Mutating a minibinder against ZapA

The target is the cell division protein ZapA from Peptoclostridium.

Target sequence: MGIKITNELVKFVYLNTPDKCAVERELDRLYDIISNNLSKAKSVRDLKNAQSDFDMLMQISEVLKLRGDFESDEIDKYIQKSSVLIEKLEIKREYIRRKRSYSGIYIYA

Starting binder sequence: SNLLSAEEIWEIIRQLVRPVFDLIQKKNEGLPGEMSPEELIAAIEKIKKEAEKQGNPYGVKGAEMLLEEVRKV

All structures and binding effects here are computed estimates, and only experiments could confirm them.

Step 1 makes the binder mutation R18D, which is predicted to bind worse than the starting design. Arg18, on the binder's first helix, lies against the target's Ile33 and Met56 and forms a salt bridge with its Asp53. Aspartate gives these up. It pairs with the target's Arg29 instead, but also sits near the like-charged Glu26. The short acidic side chain seems a poor exchange for one offering both a long nonpolar stem and a positive tip.

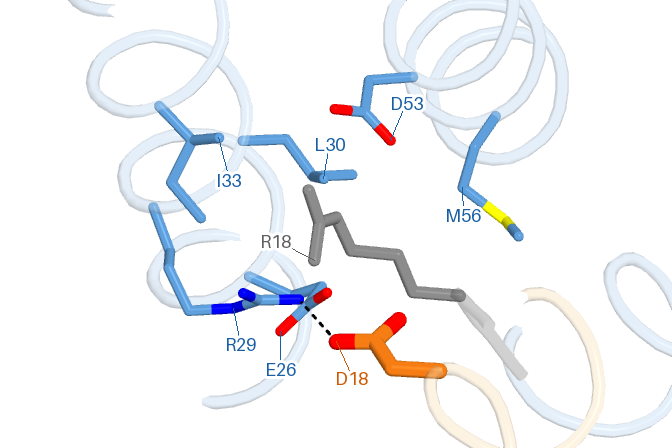
R18D among the target's Glu26, Arg29, Ile33, Asp53 and Met56, with the old side chain gray, the new one orange and target residues blue. Only one of the repeated predictions is pictured each time, with dashes for its possible hydrogen bonds; the text goes by what most predictions agree on, which may be fewer bonds.

Step 2 combines D22S and L31Y, and predicted affinity falls. Binder position 22 only grazes the target's Ser52 with either side chain. In the binder's loop, Leu31 rests on the target's Lys48, and the larger tyrosine reaches Arg45 as well. Meanwhile the binder's Glu7 comes close to the target's Asp19, a possible repulsion. The wider loop contact brings no net gain, though the two mutations cannot be judged separately.

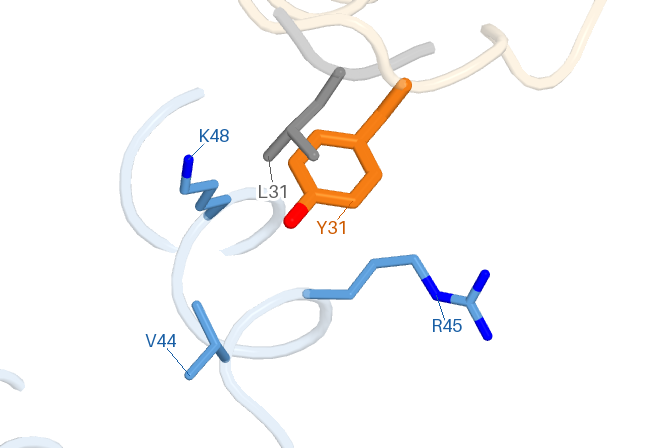
L31Y beside the target's Val44, Arg45 and Lys48.

Step 3 pairs Q25R with G62L. By the model, this design is far less likely to bind. In the starting design, the binder's Gln25 hydrogen-bonds to the target's Asp55, and Gly62, on the third helix, lies just within reach of the target's Phe12. The variant has no reliable placement on the target. Leucine may be too bulky for the space beside Phe12, but the arginine could also contribute.

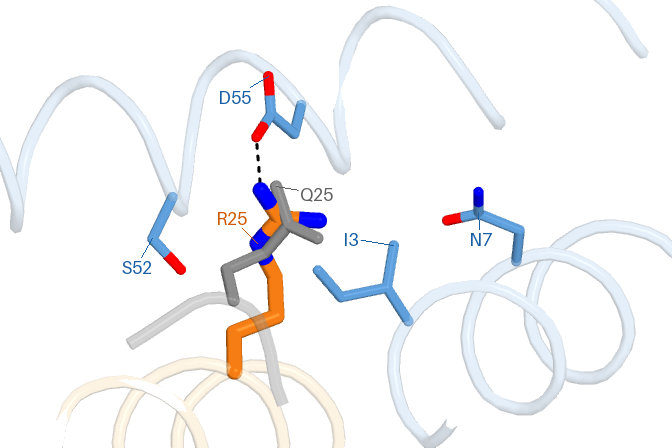
Q25R with the target's Asn7, Ser52 and Asp55.

In step 4, M65Q is predicted to diminish binding. Met65, on the binder's third helix, covers the target's Leu9 and Phe12, whereas glutamine keeps only Phe12. The two side chains are similar in length, so the likely difficulty is putting a polar amide on a hydrophobic patch.

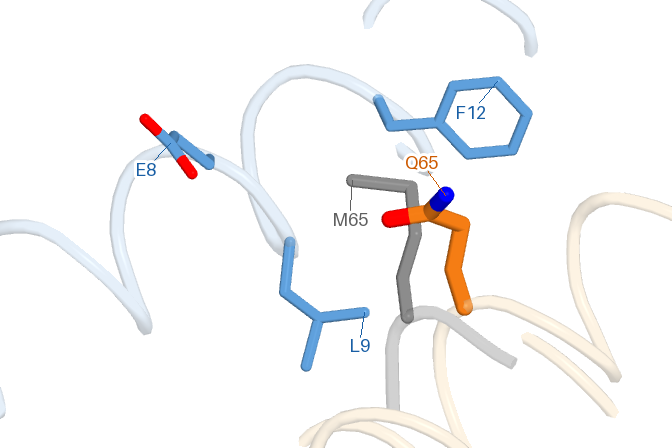
M65Q next to the target's Glu8, Leu9 and Phe12.

Step 5 introduces I13A and K26R, both on the first helix, and predicted affinity drops sharply. The binder's Ile13 only brushes the target's Val13, while Lys26 lies against the target's Asn49 and hydrogen-bonds to it. The model cannot place the variant with confidence. Alanine might remove support within the binder, or arginine might fit poorly, but the modest original contacts do not explain so large a loss.

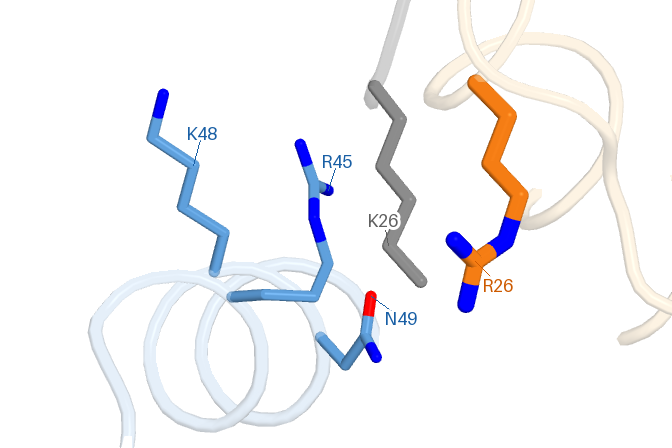
K26R near the target's Arg45, Lys48 and Asn49.

Step 6 tries K26T with G62M, a pair predicted to bind much worse. No dependable pose emerges. Threonine is probably too short to keep the hydrogen bond from the binder's Lys26 to the target's Asn49, and methionine, like leucine earlier, adds a large side chain near the target's Phe12. Either could be responsible.

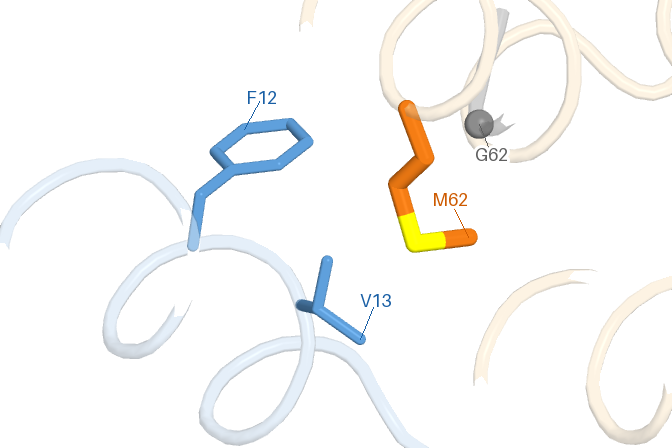
G62M beside the target's Phe12 and Val13.

With L66I in step 7, the binder is less likely to bind, by the model. Both side chains, on the third helix, touch the target's Leu9. Farther off, the binder's Arg18 loses the target's Ile33, and its Glu7 approaches the target's Asp19, although its Gln25 gains a hydrogen bond to Ser52 on the target. Isoleucine branches closer to the backbone and may shift how the helices sit, but the local contact offers no explanation.

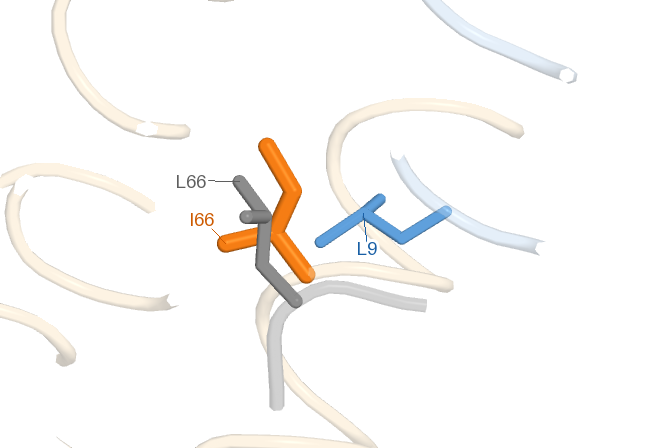
L66I with the target's Leu9.

Step 8 makes G62A, and predicted affinity rises sharply. Where the binder's glycine hardly reaches the target's Phe12, alanine sets a methyl group against the ring. It probably fills a small gap, and alanine also favors a helix more than glycine does. The larger leucine and methionine may have overfilled that gap. The gain comes even though the binder's Lys26 stops leaning on the target's Asn49 and nears the positive Arg45. G62A is carried forward in the best design so far.

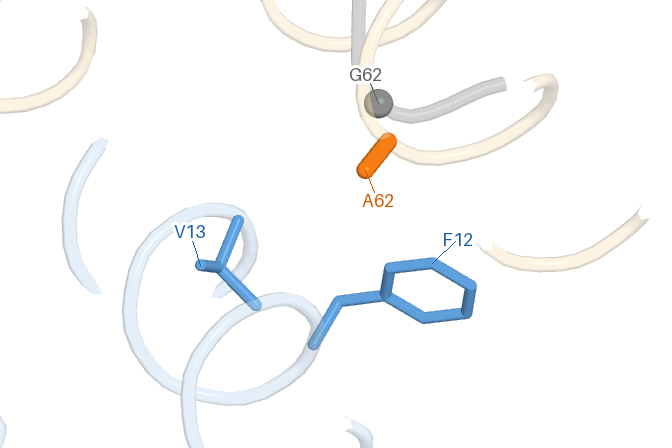
G62A next to the target's Phe12 and Val13.

Step 9 adds K26H and M65P, which are predicted to diminish binding greatly. Histidine should ease the like-charge encounter between the binder's Lys26 and the target's Arg45, but the variant has no credible pose in which to check this. The binder's Met65 spans the target's Glu8, Leu9 and Phe12 in the best design so far. Proline lacks both that reach and the backbone hydrogen a helix needs, making it the likelier suspect, though it is not tested alone.

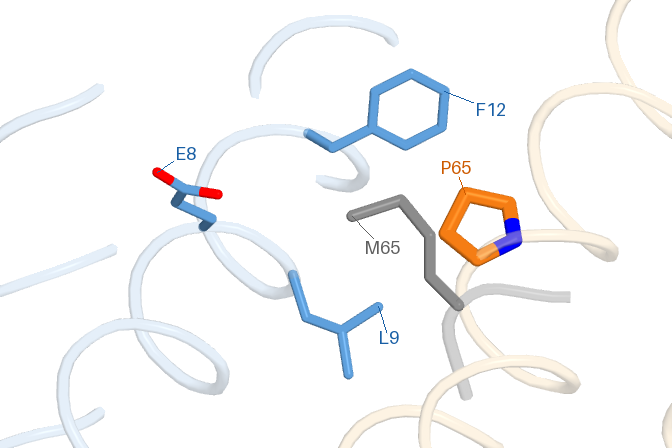
M65P with the target's Glu8, Leu9 and Phe12.

Step 10 combines E29D with A62G, and the result is predicted to bind far worse. At the end of the binder's first helix, Asp29 forms a salt bridge with the target's Lys48, which Glu29 only skims in the best design so far. Gly62, however, loses alanine's close fit to the target's Phe12. Since step 8 isolates that position, the missing methyl group is the probable cause, and the salt bridge does not make up for it.

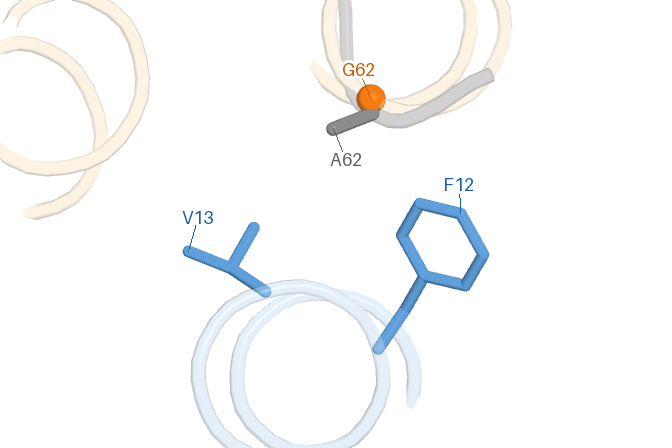
A62G beside the target's Phe12 and Val13.

In step 11, R18H and F21I leave predicted affinity about the same, and neither is kept. The binder's His18 just reaches the target's Asp53, giving up the salt bridge and the contacts with Ile33 and Met56, but also escaping the positive Arg29. On the same binder helix, Phe21 touches the target's Thr6, Val10, Met56 and Gln59, while isoleucine keeps only Thr6. The lost contacts cost surprisingly little, perhaps because one mutation offsets the other.

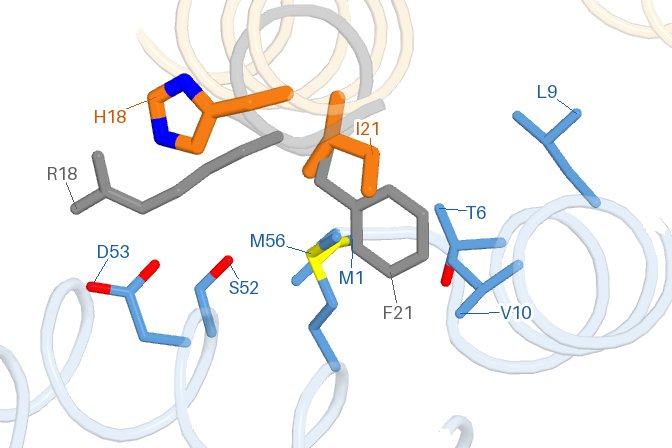
F21I and R18H with the target's Thr6, Val10, Asp53 and Met56.

Step 12 tests I13W, which makes the binder much less likely to bind, by the model. The binder's Ile13 now rests against the target's Val13, and with tryptophan there the model finds no convincing arrangement of the complex. The large, rigid ring plausibly crowds the interface or the binder's own helices.

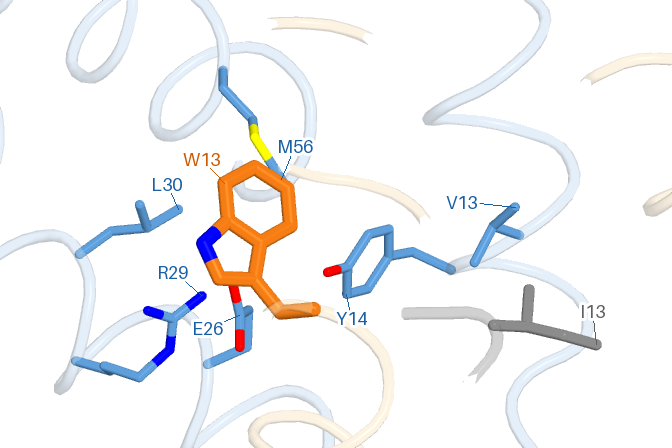
I13W laid onto the earlier design's pose, with the target's Val13, Tyr14, Leu30 and Met56.

Step 13 makes W10T, and predicted affinity falls steeply. Trp10, on the binder's first helix, spreads over the target's Val13, Asn16 and Pro18, where a helix runs into a loop. Threonine makes only a glancing contact with the target's Thr17. This stretch appears to need a broad side chain to cover it.

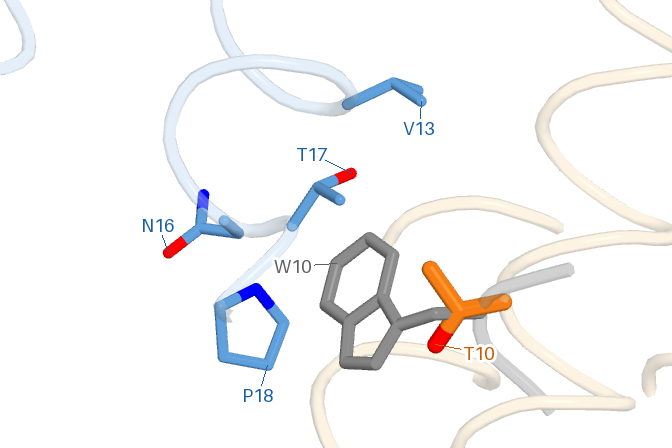
W10T with the target's Val13, Asn16, Thr17 and Pro18.

R14K and Y58D come together in step 14 and are predicted to bind much worse. Arg14, on the binder's first helix, lies along the target's Tyr14 and Thr17 and hydrogen-bonds to the latter, despite the target's Arg25 nearby. Tyr58, on the third helix, covers the target's Phe12 and Asn16. The variant's pose is too uncertain to read. Lysine keeps the charge but lacks arginine's flat hydrogen-bonding group, and aspartate replaces a ring with a charge beside Phe12, so both may matter.

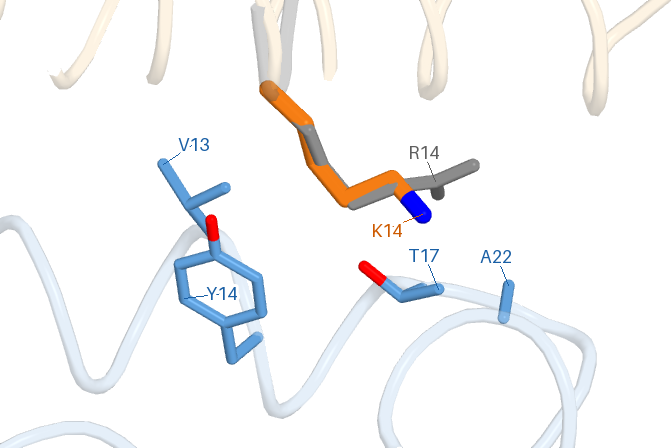
R14K near the target's Val13, Tyr14, Thr17 and Ala22.

In step 15, R18L is predicted to diminish binding. The binder's leucine retains contact with the target's Met56 and avoids the like charge of Arg29, but loses Ile33 and the salt bridge to Asp53. Nonpolar contact alone seems not to replace arginine. Still, the histidine variant in step 11 holds level without that bridge, so its value may depend on neighboring residues.

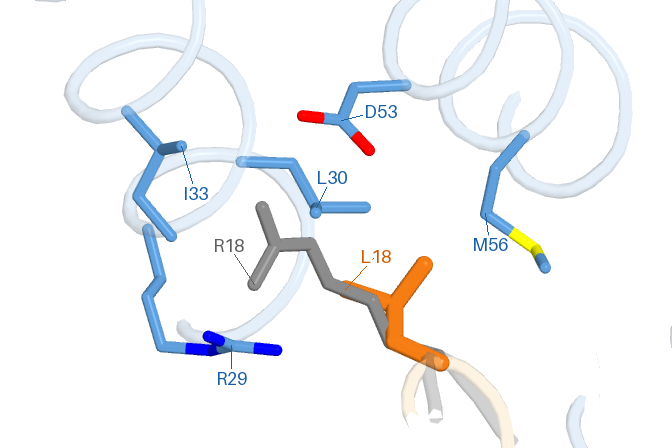
R18L among the target's Arg29, Ile33, Asp53 and Met56.

Step 16 makes K72R, with essentially no change in predicted affinity, and it is not carried forward. At the end of the binder's third helix, either side chain scarcely meets the target's Ile5. A swap that preserves charge at the rim of the interface would be expected to matter little.

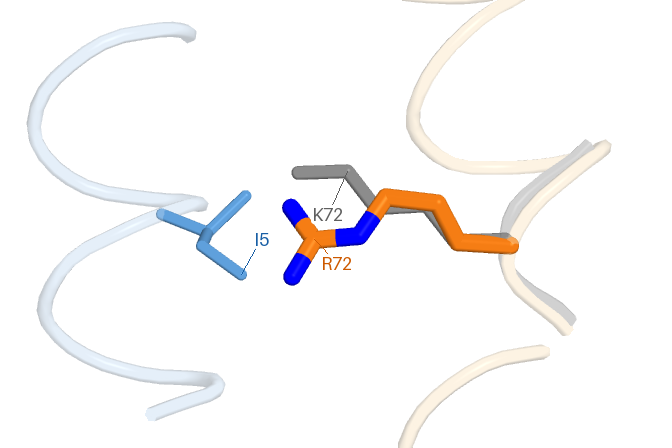
K72R with the target's Ile5.

Step 17 pairs L31R with A62L, and by the model binding becomes far less likely. The binder's Leu31 rests on the target's Arg45, and Ala62 fits against the target's Phe12. The variant cannot be positioned reliably. Arginine would bring a positive charge to an already positive patch, and leucine again puts bulk at position 62. Every large residue tried there loses the pose, though always alongside another mutation.

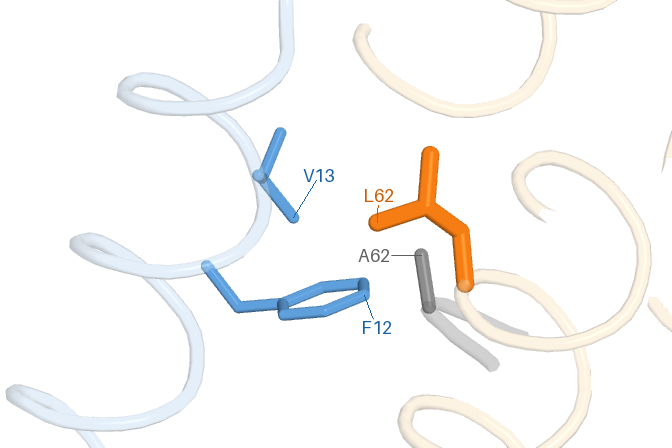
A62L beside the target's Phe12 and Val13.

Step 18 combines A6S and F21I, which are predicted to boost binding. Ala6, early in the binder's first helix, has no steady target contact, while serine lightly touches the target's Pro18. Ile21 keeps the target's Met56 but drops Thr6, Val10 and Gln59. The binder's Trp10 adds contact with the target's Thr17, and its Lys26 is no longer close to the target's Arg45. A small adjustment in seating may be responsible, but the contacts do not clearly explain the gain, and neither mutation is tested alone. Both join G62A in the best design so far.

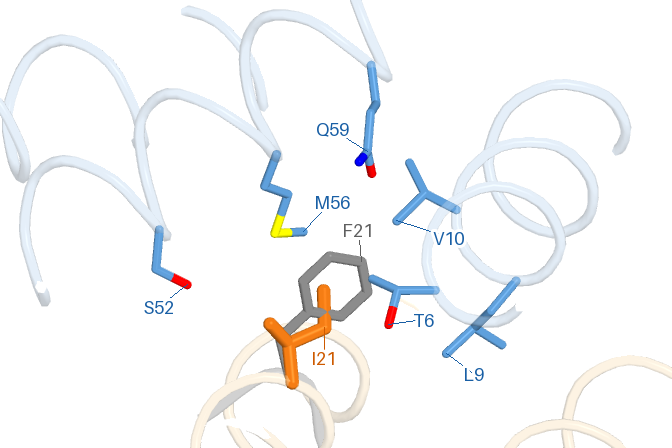
F21I with the target's Thr6, Val10, Met56 and Gln59.

Step 19 introduces V17T and R18E, and predicted affinity falls a long way. Val17, on the binder's first helix, nestles against the target's Val13 and Met56, which the more polar threonine only brushes. The binder's Glu18 keeps the target's Met56 but loses Ile33 and Asp53, pairing with Arg29 while close to the negative Glu26, much as aspartate does in step 1. The binder's Trp10 and Leu31 also lose the target's Thr17 and Arg45, respectively. Looser hydrophobic packing and the charge reversal may both contribute.

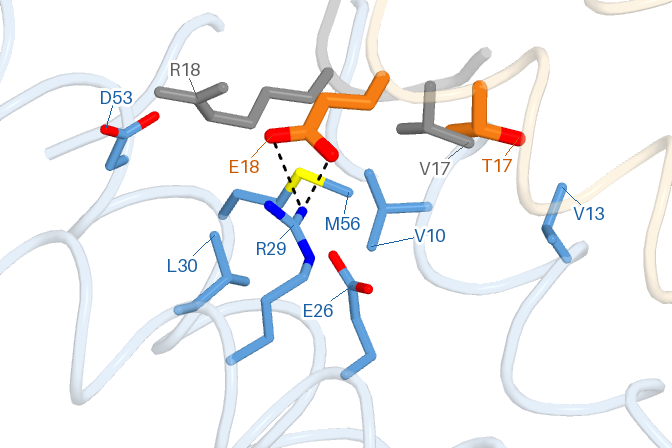
R18E and V17T with the target's Val13, Glu26, Arg29, Asp53 and Met56.

The best design overall comes from step 18 and carries A6S, F21I and G62A. It has a confidently modelled interface and is predicted to bind far better than the starting design.

Final binder sequence: SNLLSSEEIWEIIRQLVRPVIDLIQKKNEGLPGEMSPEELIAAIEKIKKEAEKQGNPYGVKAAEMLLEEVRKV

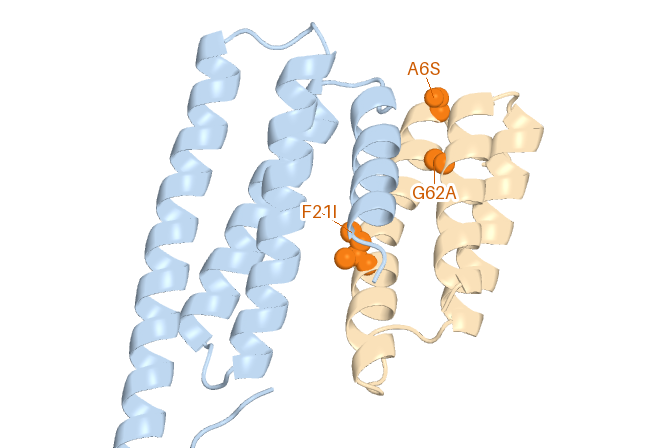
The whole final complex, with the target pale blue, the binder pale orange and side chains that differ from the start as orange spheres.

The predictions favor a binder that closely covers the target's hydrophobic Leu9, Phe12, Val13 and Met56. On the binder's third helix, that means alanine at 62, the clearest single gain, together with methionine at 65 and leucine at 66. On the first helix, they favor a broad aromatic side chain at 10 and a moderately sized nonpolar one at 13. Arginine at 18, which reaches the target's Ile33 and Met56 and pairs with Asp53, outperforms aspartate and leucine.

The support for keeping the binder's Arg14, Val17 and Tyr58 is less direct, because each is changed only in a pair. The same applies to adopting Ser6 and Ile21. The binder's Gln25, Glu29 and Leu31 add contacts with the target's Ser52, Lys48 and Arg45, while position 72 tolerates either lysine or arginine.

The predictions argue against glycine and probably large residues at binder position 62, tryptophan at 13, a small residue at 10, an acid at 18, and glutamine or proline at 65. An added contact or salt bridge is not enough in itself, and this target appears to reward side chains of the right size on its hydrophobic surface most.